# Editing a minibinder against a Methylobacterium exonuclease-like protein

The target was a predicted 3'-5' exonuclease PolB-like domain-containing protein from Methylobacterium.

Target sequence: MTTVPRQGVLPLGVPPRQLPPVRQARRAPPHAGRTAAPARARPARILCLDIETTPDAELVPQDWPKERFLKPAWHSVSAISFAEARIEAGNDGSEHYVIECCRSGGQPGWSEERLLRGFWEMFSEGDFRLVSWNGRAFDMPVLILRAFLYGIPASAYFLRGDRWAGYTRRYAPEYHSDLAELLSSYGSATRMGLDEMARAMGLPGKGEEHGSMVEALAAAGEIERIRSYCETDVLNTVSLFFRWAHMSGASTAADHDASMASLVDYLTRERDARPHLGSFLDRWAASRRPVPMMLKGAGGRPTRKVDDVRGGGTEEPS

Starting binder: RKIYRADDAISKLEDAADDGADSEDLLELFLEALRLVAKDYPSFRKSSRRGSSISERFWNGTRSD

The two are predicted to dock like this:
């Protein structure tokens, strides 16, 4: 049984039959005979986001089936974690990303309201491309609806953009790149879980902790562990985003490698003060997946390295 | 080792991974590849040093309402 990326709350991306219908109108197709609508000016930064939640017992109906995924407003936010990176572009328009931080908002003792207010204020101060795993279907609805309950404004989220593109538009990856959506062709293919895809790529994945433990950790007052776990999911997600940026044509192979190098540099600088960042790096380096970690050298090499032009025999039998 | 360009360091890392090197060796090669890539991208270093992030008050704020 594969655990889904919603931090182990529910299976991957196929919620119960109550999956919300498309609420937003689909974007109108471009006019025939016109050039494509102007793209958003490149934002200054990436914000790769993940949240952890516990059930709001006052809102969840007593007869709600235990296995059924909770509705968005019934998730109380326990942690908001993110990686912030600057977007750097070359003269050819290709991008690489420079990690500024991977952190969790607020302090462990903050109320949910304080945490949400801080998030939406920070969001309004930056010009972000959101990056997430399933965040269009989960994280953003939760952050919006819980803020709605407290009367917290989120006007930057709703007002930025235009009639063609914005954070609320489904087909607007320049505003929000939801990798679960992008890598499943917007649901035309089976969705992968974050842990599944991260591990396939040789990333650490979730390790030994998983989202089903969040409620128990919160009850035990282990808020720092929840935050560290949430940051690990962010690191997996942003790493997959760098590979996606190369696959989708936004980054060259050299740009991909520069982005990965920026992440590894950040983790290396922070590991003494924050051991879970060091653990992520060590587990990543220990991966035995036969996939390239860097693309620039691999881009010139065949995938069957031992059988091609090297002329060598089998490296090692197993 | 000290004659590596970034391309050479990446290739050595991939070869070591294919050969089943232990995790300590792979980490060392990973860090060397990083160092050489960083030399090719000076803005990566300056950007990391100029790193006053937009999010800092949110994650490092002792002043909150």
């Amino acid at each position: 049984m594969t655990t889904v990326p919603r931090q182990g709350v529910l299976p991957l991306g196929v919620p119960p039959r109550q999956l919300p219908p498309v609420r937003q109108a689909r974007r109108a197709p471009p006019h025939a005979g016109r050039t494509a609508a102007p793209a958003r000016a490149r934002p200054a930064r990436i914000l790769c986001l993940d949240i952890e939640t516990t059930p709001d017992a006052e809102l969840v109906p007593q007869d709600w089936p235990k296995e059924r995924f909770l509705k968005p407003a019934w998730h109380s936010v326990s942690a908001i974690s993110f990686a912030e990176a600057r977007i750097e572009a070359g003269n050819d328009g290709s991008e690489h990303y420079v990690i500024e931080c991977c952190r969790s908002g607020g302090q462990p003792g903050w109320s949910e309201e304080r945490l949400l207010r801080g998030f939406w204020e920070m969001f309004s101060e930056g010009d972000f491309r959101l990056v997430s795993w399933n965040g269009r279907a989960f994280d953003m609805p939760v952050l919006i609806l819980r803020a709605f309950l407290y009367g917290i404004p989120a006007s930057a989220y709703f007002l930025r953009g235009d009639r063609w593109a914005g954070y609320t538009r489904r087909y607007a990856p320049e505003y929000h790149s939801d990798l679960a959506e992008l890598l499943s062709s917007y649901g035309s293919a089976t969705r992968m879980g974050l842990d599944e895809m991260a591990r396939a790529m040789g990333l650490p994945g979730k390790g030994e902790e998983h989202g089903s433990m969040v409620e128990a950790l919160a009850a035990a007052g282990e808020i720092e562990r929840i935050r560290s776990y949430c940051e690990t999911d962010v690191l997996n997600t942003v790493s997959l985003f760098f590979r996606w940026a190369h696959m989708s044509g936004a980054s060259t192979a050299a740009d991909h490698d520069a982005s990965m190098a920026s992440l590894v540099d950040y983790l290396t600088r922070e590991r003494d003060a924050r051991p879970h960042l060091g653990s992520f790096l060590d587990r990543w380096a220990a991966s035995r997946r036969p996939v390239p970690m860097m693309l620039k050298g691999a881009g010139g090499r065949p995938t069957r390295k031992v059988d091609d032009v090297r002329g060598g025999g089998t490296e090692e039998p197993s | 080792r000290k004659i590596y360009r970034a391309d050479d360091a990446i290739s050595k890392l991939e070869d070591a991974a294919d050969d089943g090197a232990d995790s300590e060796d792979l980490l060392e090669l990973f860090l060397e590849a990083l160092r050489l890539v960083a030399k090719d991208y000076p803005s990566f270093r300056k950007s990391s040093r100029r790193g006053s992030s937009i999010s800092e008050r949110f994650w490092n704020g002792t002043r909150s309402d």

Every structure and binding outcome here was estimated by computation, and none was measured.

## S43K and G61P

We began with S43K and G61P, which left predicted binding about the same. Both loop positions had only grazed the target. Now Lys43 rested against the target's His96, and Pro61 against its Gln107 and Trp110. The closer contact brought no evident benefit, so the starting binder remained our working design.

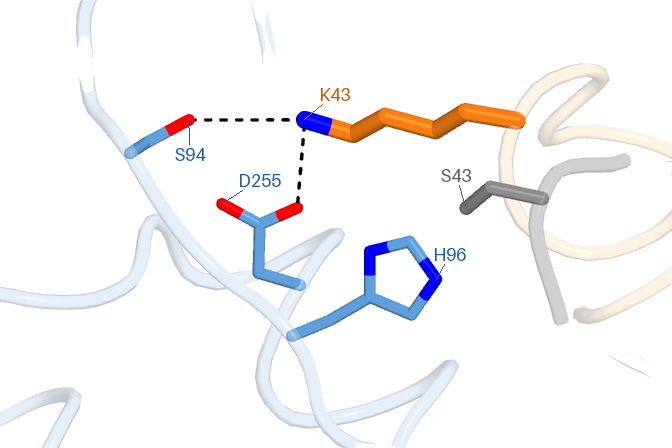
S43K is shown near the target's Ser94, His96 and Asp255, with the old side chain gray, the new one orange and target residues blue. In every panel, a dashed line is a polar contact in that particular model; the text counts only contacts that most of the models share.

## L13I and S47V

With L13I and S47V, predicted binding was essentially unchanged. In the binder's first helix, Ile13 lost leucine's faint contact with the target's Met293. Loop position 47 lost a backbone hydrogen bond to the target's Arg86, while the binder's Glu14 gained a salt bridge to Arg301. These changes may have cancelled, and neither edit was kept.

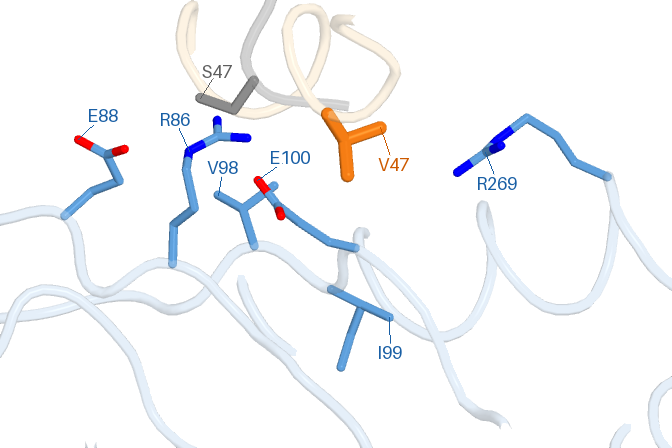
S47V is shown with the target's Arg86, Glu100 and Arg269.

## A33Y, F44V and R63F

The candidate carrying A33Y, F44V and R63F was predicted to bind better. On the second helix, Tyr33 reached where alanine had not, hydrogen-bonding to the target's Asp257 and leaning on Met294. The smaller loop residue Val44 kept the target's Ala261 and Ser262, trading Asp265 for Ala258. In the tail, Phe63 covered the target's Trp110, Gly118 and Glu121, where arginine had found no lasting partner.

The new aromatic rings plausibly helped by burying more surface, although we could not divide the credit. All three edits entered the working design.

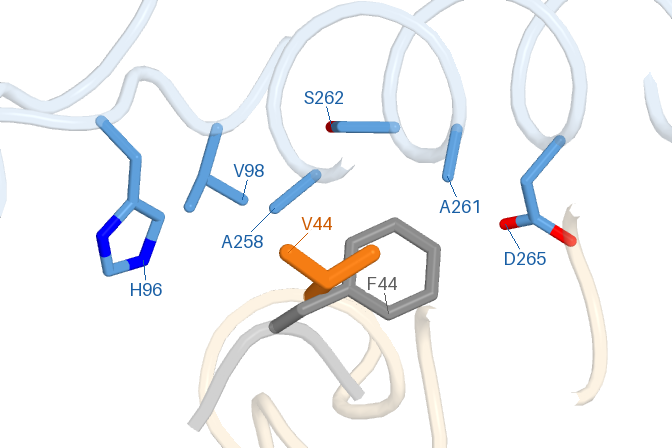
F44V is shown beside the target's Ala258, Ala261, Ser262 and Asp265.

## R45L, S47R and S64G

Predicted binding was stronger with R45L, S47R and S64G. None of these loop residues had held a stable contact in the working design. Leu45 now brushed the target's Asp265, and Arg47 lay against its Arg269, despite their like charges. Gly64 made backbone hydrogen bonds to the target's Arg114 and Glu121, so glycine's flexibility may have let the tail settle. We carried all three forward.

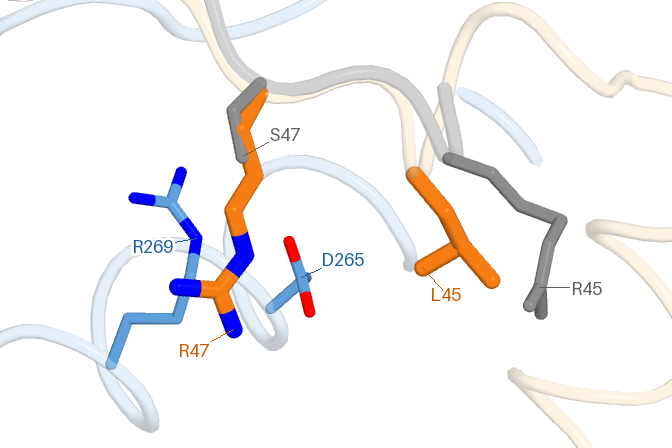
S47R and R45L are shown with the target's Asp265 and Arg269.

## L31E, S48F and R57F

Next came L31E, S48F and R57F, and this candidate was predicted to bind far worse. On the second helix, Glu31 lost leucine's light contact with the target's Val264 and Thr268. In the loop, Phe48 touched the target's Glu100 but could not hydrogen-bond to it as serine had. On the third helix, Phe57 met the target's Glu121 and Met122 but gave up arginine's salt bridge to Glu125.

Replacing polar partners of acidic residues with rings may have been costly, though no edit was tested alone. The working design stayed as it was.

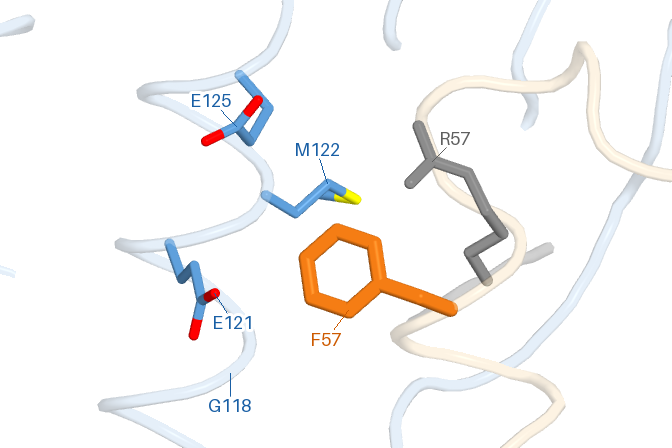
R57F is shown with the target's Glu121, Met122 and Glu125.

## R1L, K39N and F63R

R1L, K39N and F63R together gave weaker predicted binding. Binder positions 1 and 39 had no persistent contact before or after, which pointed toward position 63. There, arginine formed salt bridges with the target's Glu121 and Glu125 but lost phenylalanine's contact with Met122. Exposed salt bridges compete with water, and perhaps they could not replace a ring lying along this helix. We kept none of these edits.

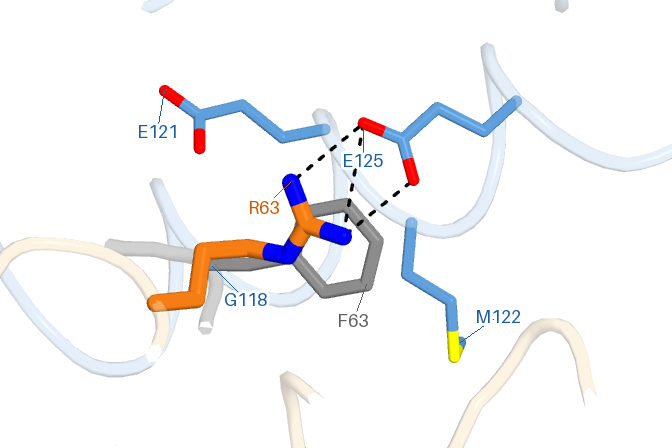
F63R is shown with the target's Gly118, Glu121, Met122 and Glu125.

## D19S and L34F

With D19S and L34F, the binder was predicted to bind better. Position 19, in the first helix, stayed clear of the target either way. On the second helix, Phe34 retained leucine's contacts with the target's Ala261 and Val264 and added Met260 and Met294. The binder's neighbouring Phe30 and Val37 also gained contacts. Fuller coverage of this hydrophobic patch was the likeliest explanation, and both edits joined the working design.

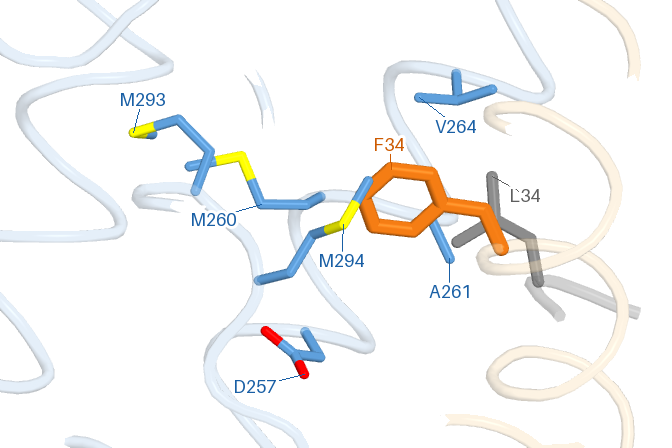
L34F is shown among the target's Met260, Ala261, Val264 and Met294.

## L26M and W59D

L26M and W59D made no real difference to predicted binding. On the second helix, Met26 only skimmed the target's Ala286, where leucine had sat firmly. On the third, Asp59 lost tryptophan's contact with the target's Ser104, kept the backbone hydrogen bond to Gln107, and formed salt bridges with Arg103 and Arg227. Charge pairing may have compensated for the lost ring, but the working design was retained.

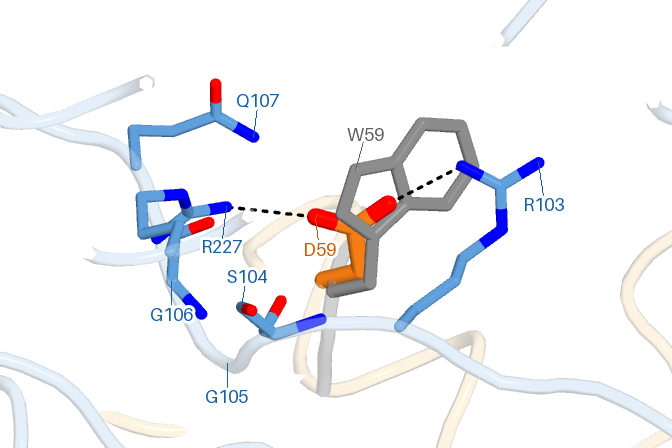
W59D is shown with the target's Arg103, Ser104, Gln107 and Arg227.

## R57K, F58L and F63N

Predicted binding was weaker for R57K, F58L and F63N. Lys57 preserved the salt bridge to the target's Glu125. Leu58 remained in the pocket around the target's Phe82, Phe119 and Met122, but no longer reached Trp110 or Leu115. Asn63 abandoned the helix surface that phenylalanine had covered, and the binder as a whole shifted. Losing the aromatic bulk probably mattered, so far as combined edits could tell us. The candidate was set aside.

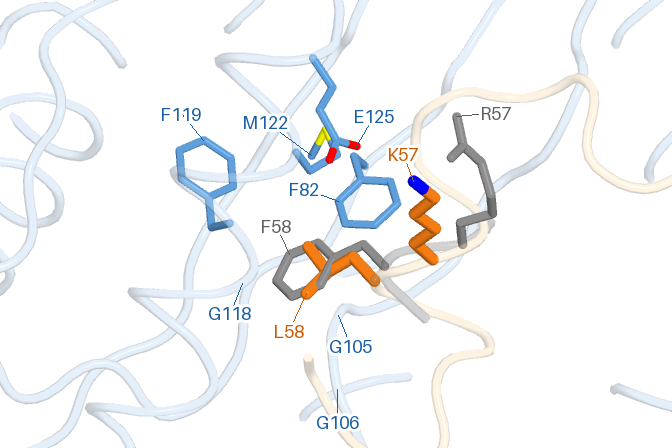
F58L and R57K are shown with the target's Phe82, Phe119, Met122 and Glu125.

## L31A and S43F

The pair L31A and S43F was predicted to bind much worse. Ala31 lost leucine's glancing contacts with the target's Val264, Thr268 and Leu281. Phe43 leaned on the target's His96, but serine's hydrogen bond to it disappeared, as did the backbone bond to Arg86. The binder's Val37 and Tyr41 lost contacts too, suggesting that the ring had disturbed its neighbours.

Notice that Leu31 had also been replaced in the earlier steep drop, so it may have mattered more than its faint contacts implied. Neither edit was kept.

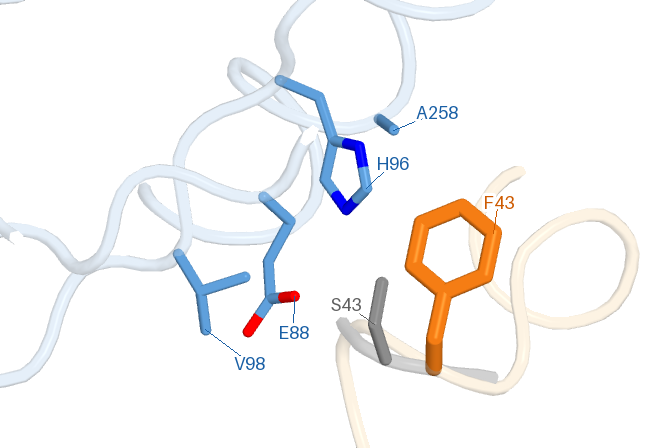
S43F is shown with the target's Glu88, His96, Val98 and Ala258.

## S23D, R50D and S55A

For S23D, R50D and S55A, predicted binding was stronger. Asp23, on the second helix, made only a slight new contact with the target's Ala286. In the loop, Asp50 found no partner, but the edit removed a positive charge from beside the target's Arg103. Ala55 gave up serine's side-chain hydrogen bond to the target's Glu84, while keeping the backbone bond and the contact with Phe82.

Reduced repulsion could have helped, as could alanine's good fit to the third helix. The binder's Ser48 also gained hydrogen bonds to Arg86 and Glu100. This became the working design.

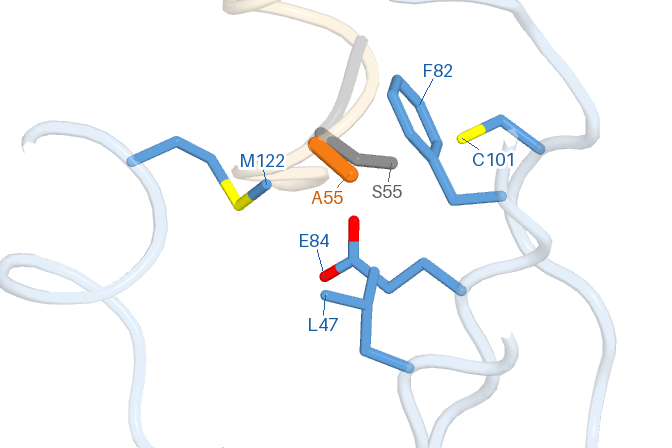
S55A is shown with the target's Phe82, Glu84 and Met122.

## L26V, S53T and F58W

The candidate with L26V, S53T and F58W was predicted to bind worse. Val26, like leucine, had little hold on the target. Thr53 kept the loop's hydrogen bond to the target's Glu84 and added contact with Glu100. Trp58 reached the target's Ile80 but lost Trp110. Farther away, the binder's Arg5 and Tyr41 lost hydrogen bonds to the target's backbone. No single cause stood out, and the edits were dropped.

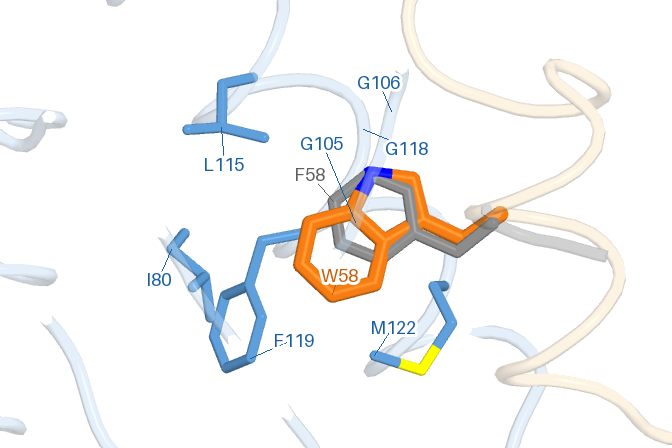
F58W is shown with the target's Ile80, Leu115, Phe119 and Met122.

## D40A, S52Q and F58W

Combining D40A, S52Q and F58W weakened predicted binding. Ala40, on the second helix, lost aspartate's marginal contacts, and loop position 52 stayed peripheral. Trp58 again exchanged the target's Trp110 for Ile80, and this time its backbone hydrogen bond to Gly106 went as well. The larger ring may have sat awkwardly, although the other edits could have contributed. We stayed with the working design.

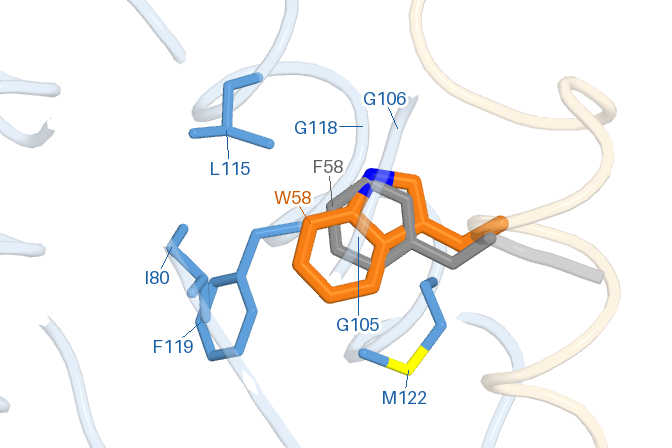
F58W is shown near the target's Ile80, Gly106 and Phe119.

## I10R and F58W

With I10R and F58W, predicted binding held about level. On the first helix, Arg10 lost isoleucine's contact with the target's Lys296 but stayed against Met294 and hydrogen-bonded to its backbone. Trp58 made the same exchange as before while retaining the bond to the target's Gly106, and the binder's Asp23 gained a salt bridge to Arg288. Tryptophan could therefore be accommodated, or its cost offset, but it showed no advantage. Neither edit was adopted.

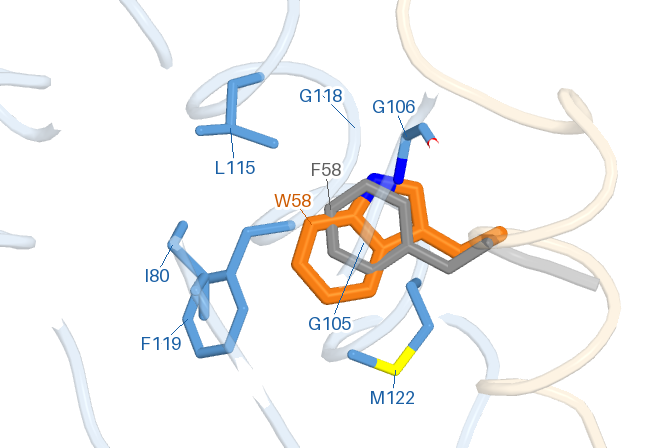
F58W is shown with the target's Gly106, Leu115, Phe119 and Met122.

## The final design

The best design came from the S23D, R50D and S55A candidate, and it also carried A33Y, F44V, R63F, R45L, S47R, S64G, D19S and L34F. It was predicted to bind far better than the starting binder, with a confidently modelled interface.

Final binder: RKIYRADDAISKLEDAADSGADDEDLLELFLEYFRLVAKDYPSVLKRSRDGSSIAERFWNGTFGD

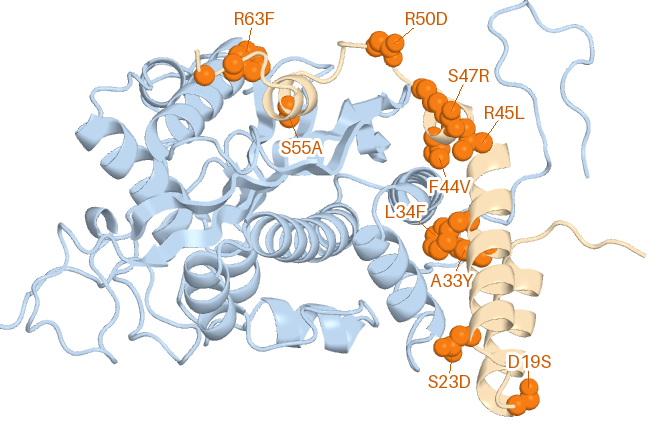
The whole final complex is shown with the target pale blue, the binder pale orange and the side chains that differ from the start as orange spheres.

## What this target wants

So what should we take away? Because edits came in groups, these preferences remain inferences. The predictions favored hydrophobic coverage of two regions. In one, the binder's Phe30, Tyr33, Phe34 and Val37 covered the target surface around Ala261, Val264 and Met294, with tyrosine also hydrogen-bonding to Asp257. In the other, the binder's Phe58 filled the pocket by the target's Phe82 and Phe119, while Phe63 lay over Gly118 and Met122.

Around these, the predictions favored well-placed polar partners: binder Tyr41 for target Asp255, Ser43 for His96, Ser48 for Glu100, Ser53 for Glu84, and a positive residue at 57 for Glu125. Small residues suited binder positions 55 and 64.

They argued against replacing the binder's Leu31, putting bulky rings at 43, 48 or 57, or making 63 polar, and they offered no reason to shrink or enlarge Phe58. Extra salt bridges did not reliably strengthen predicted binding, and the favored design paired aromatic coverage with a loop that kept its hydrogen bonds.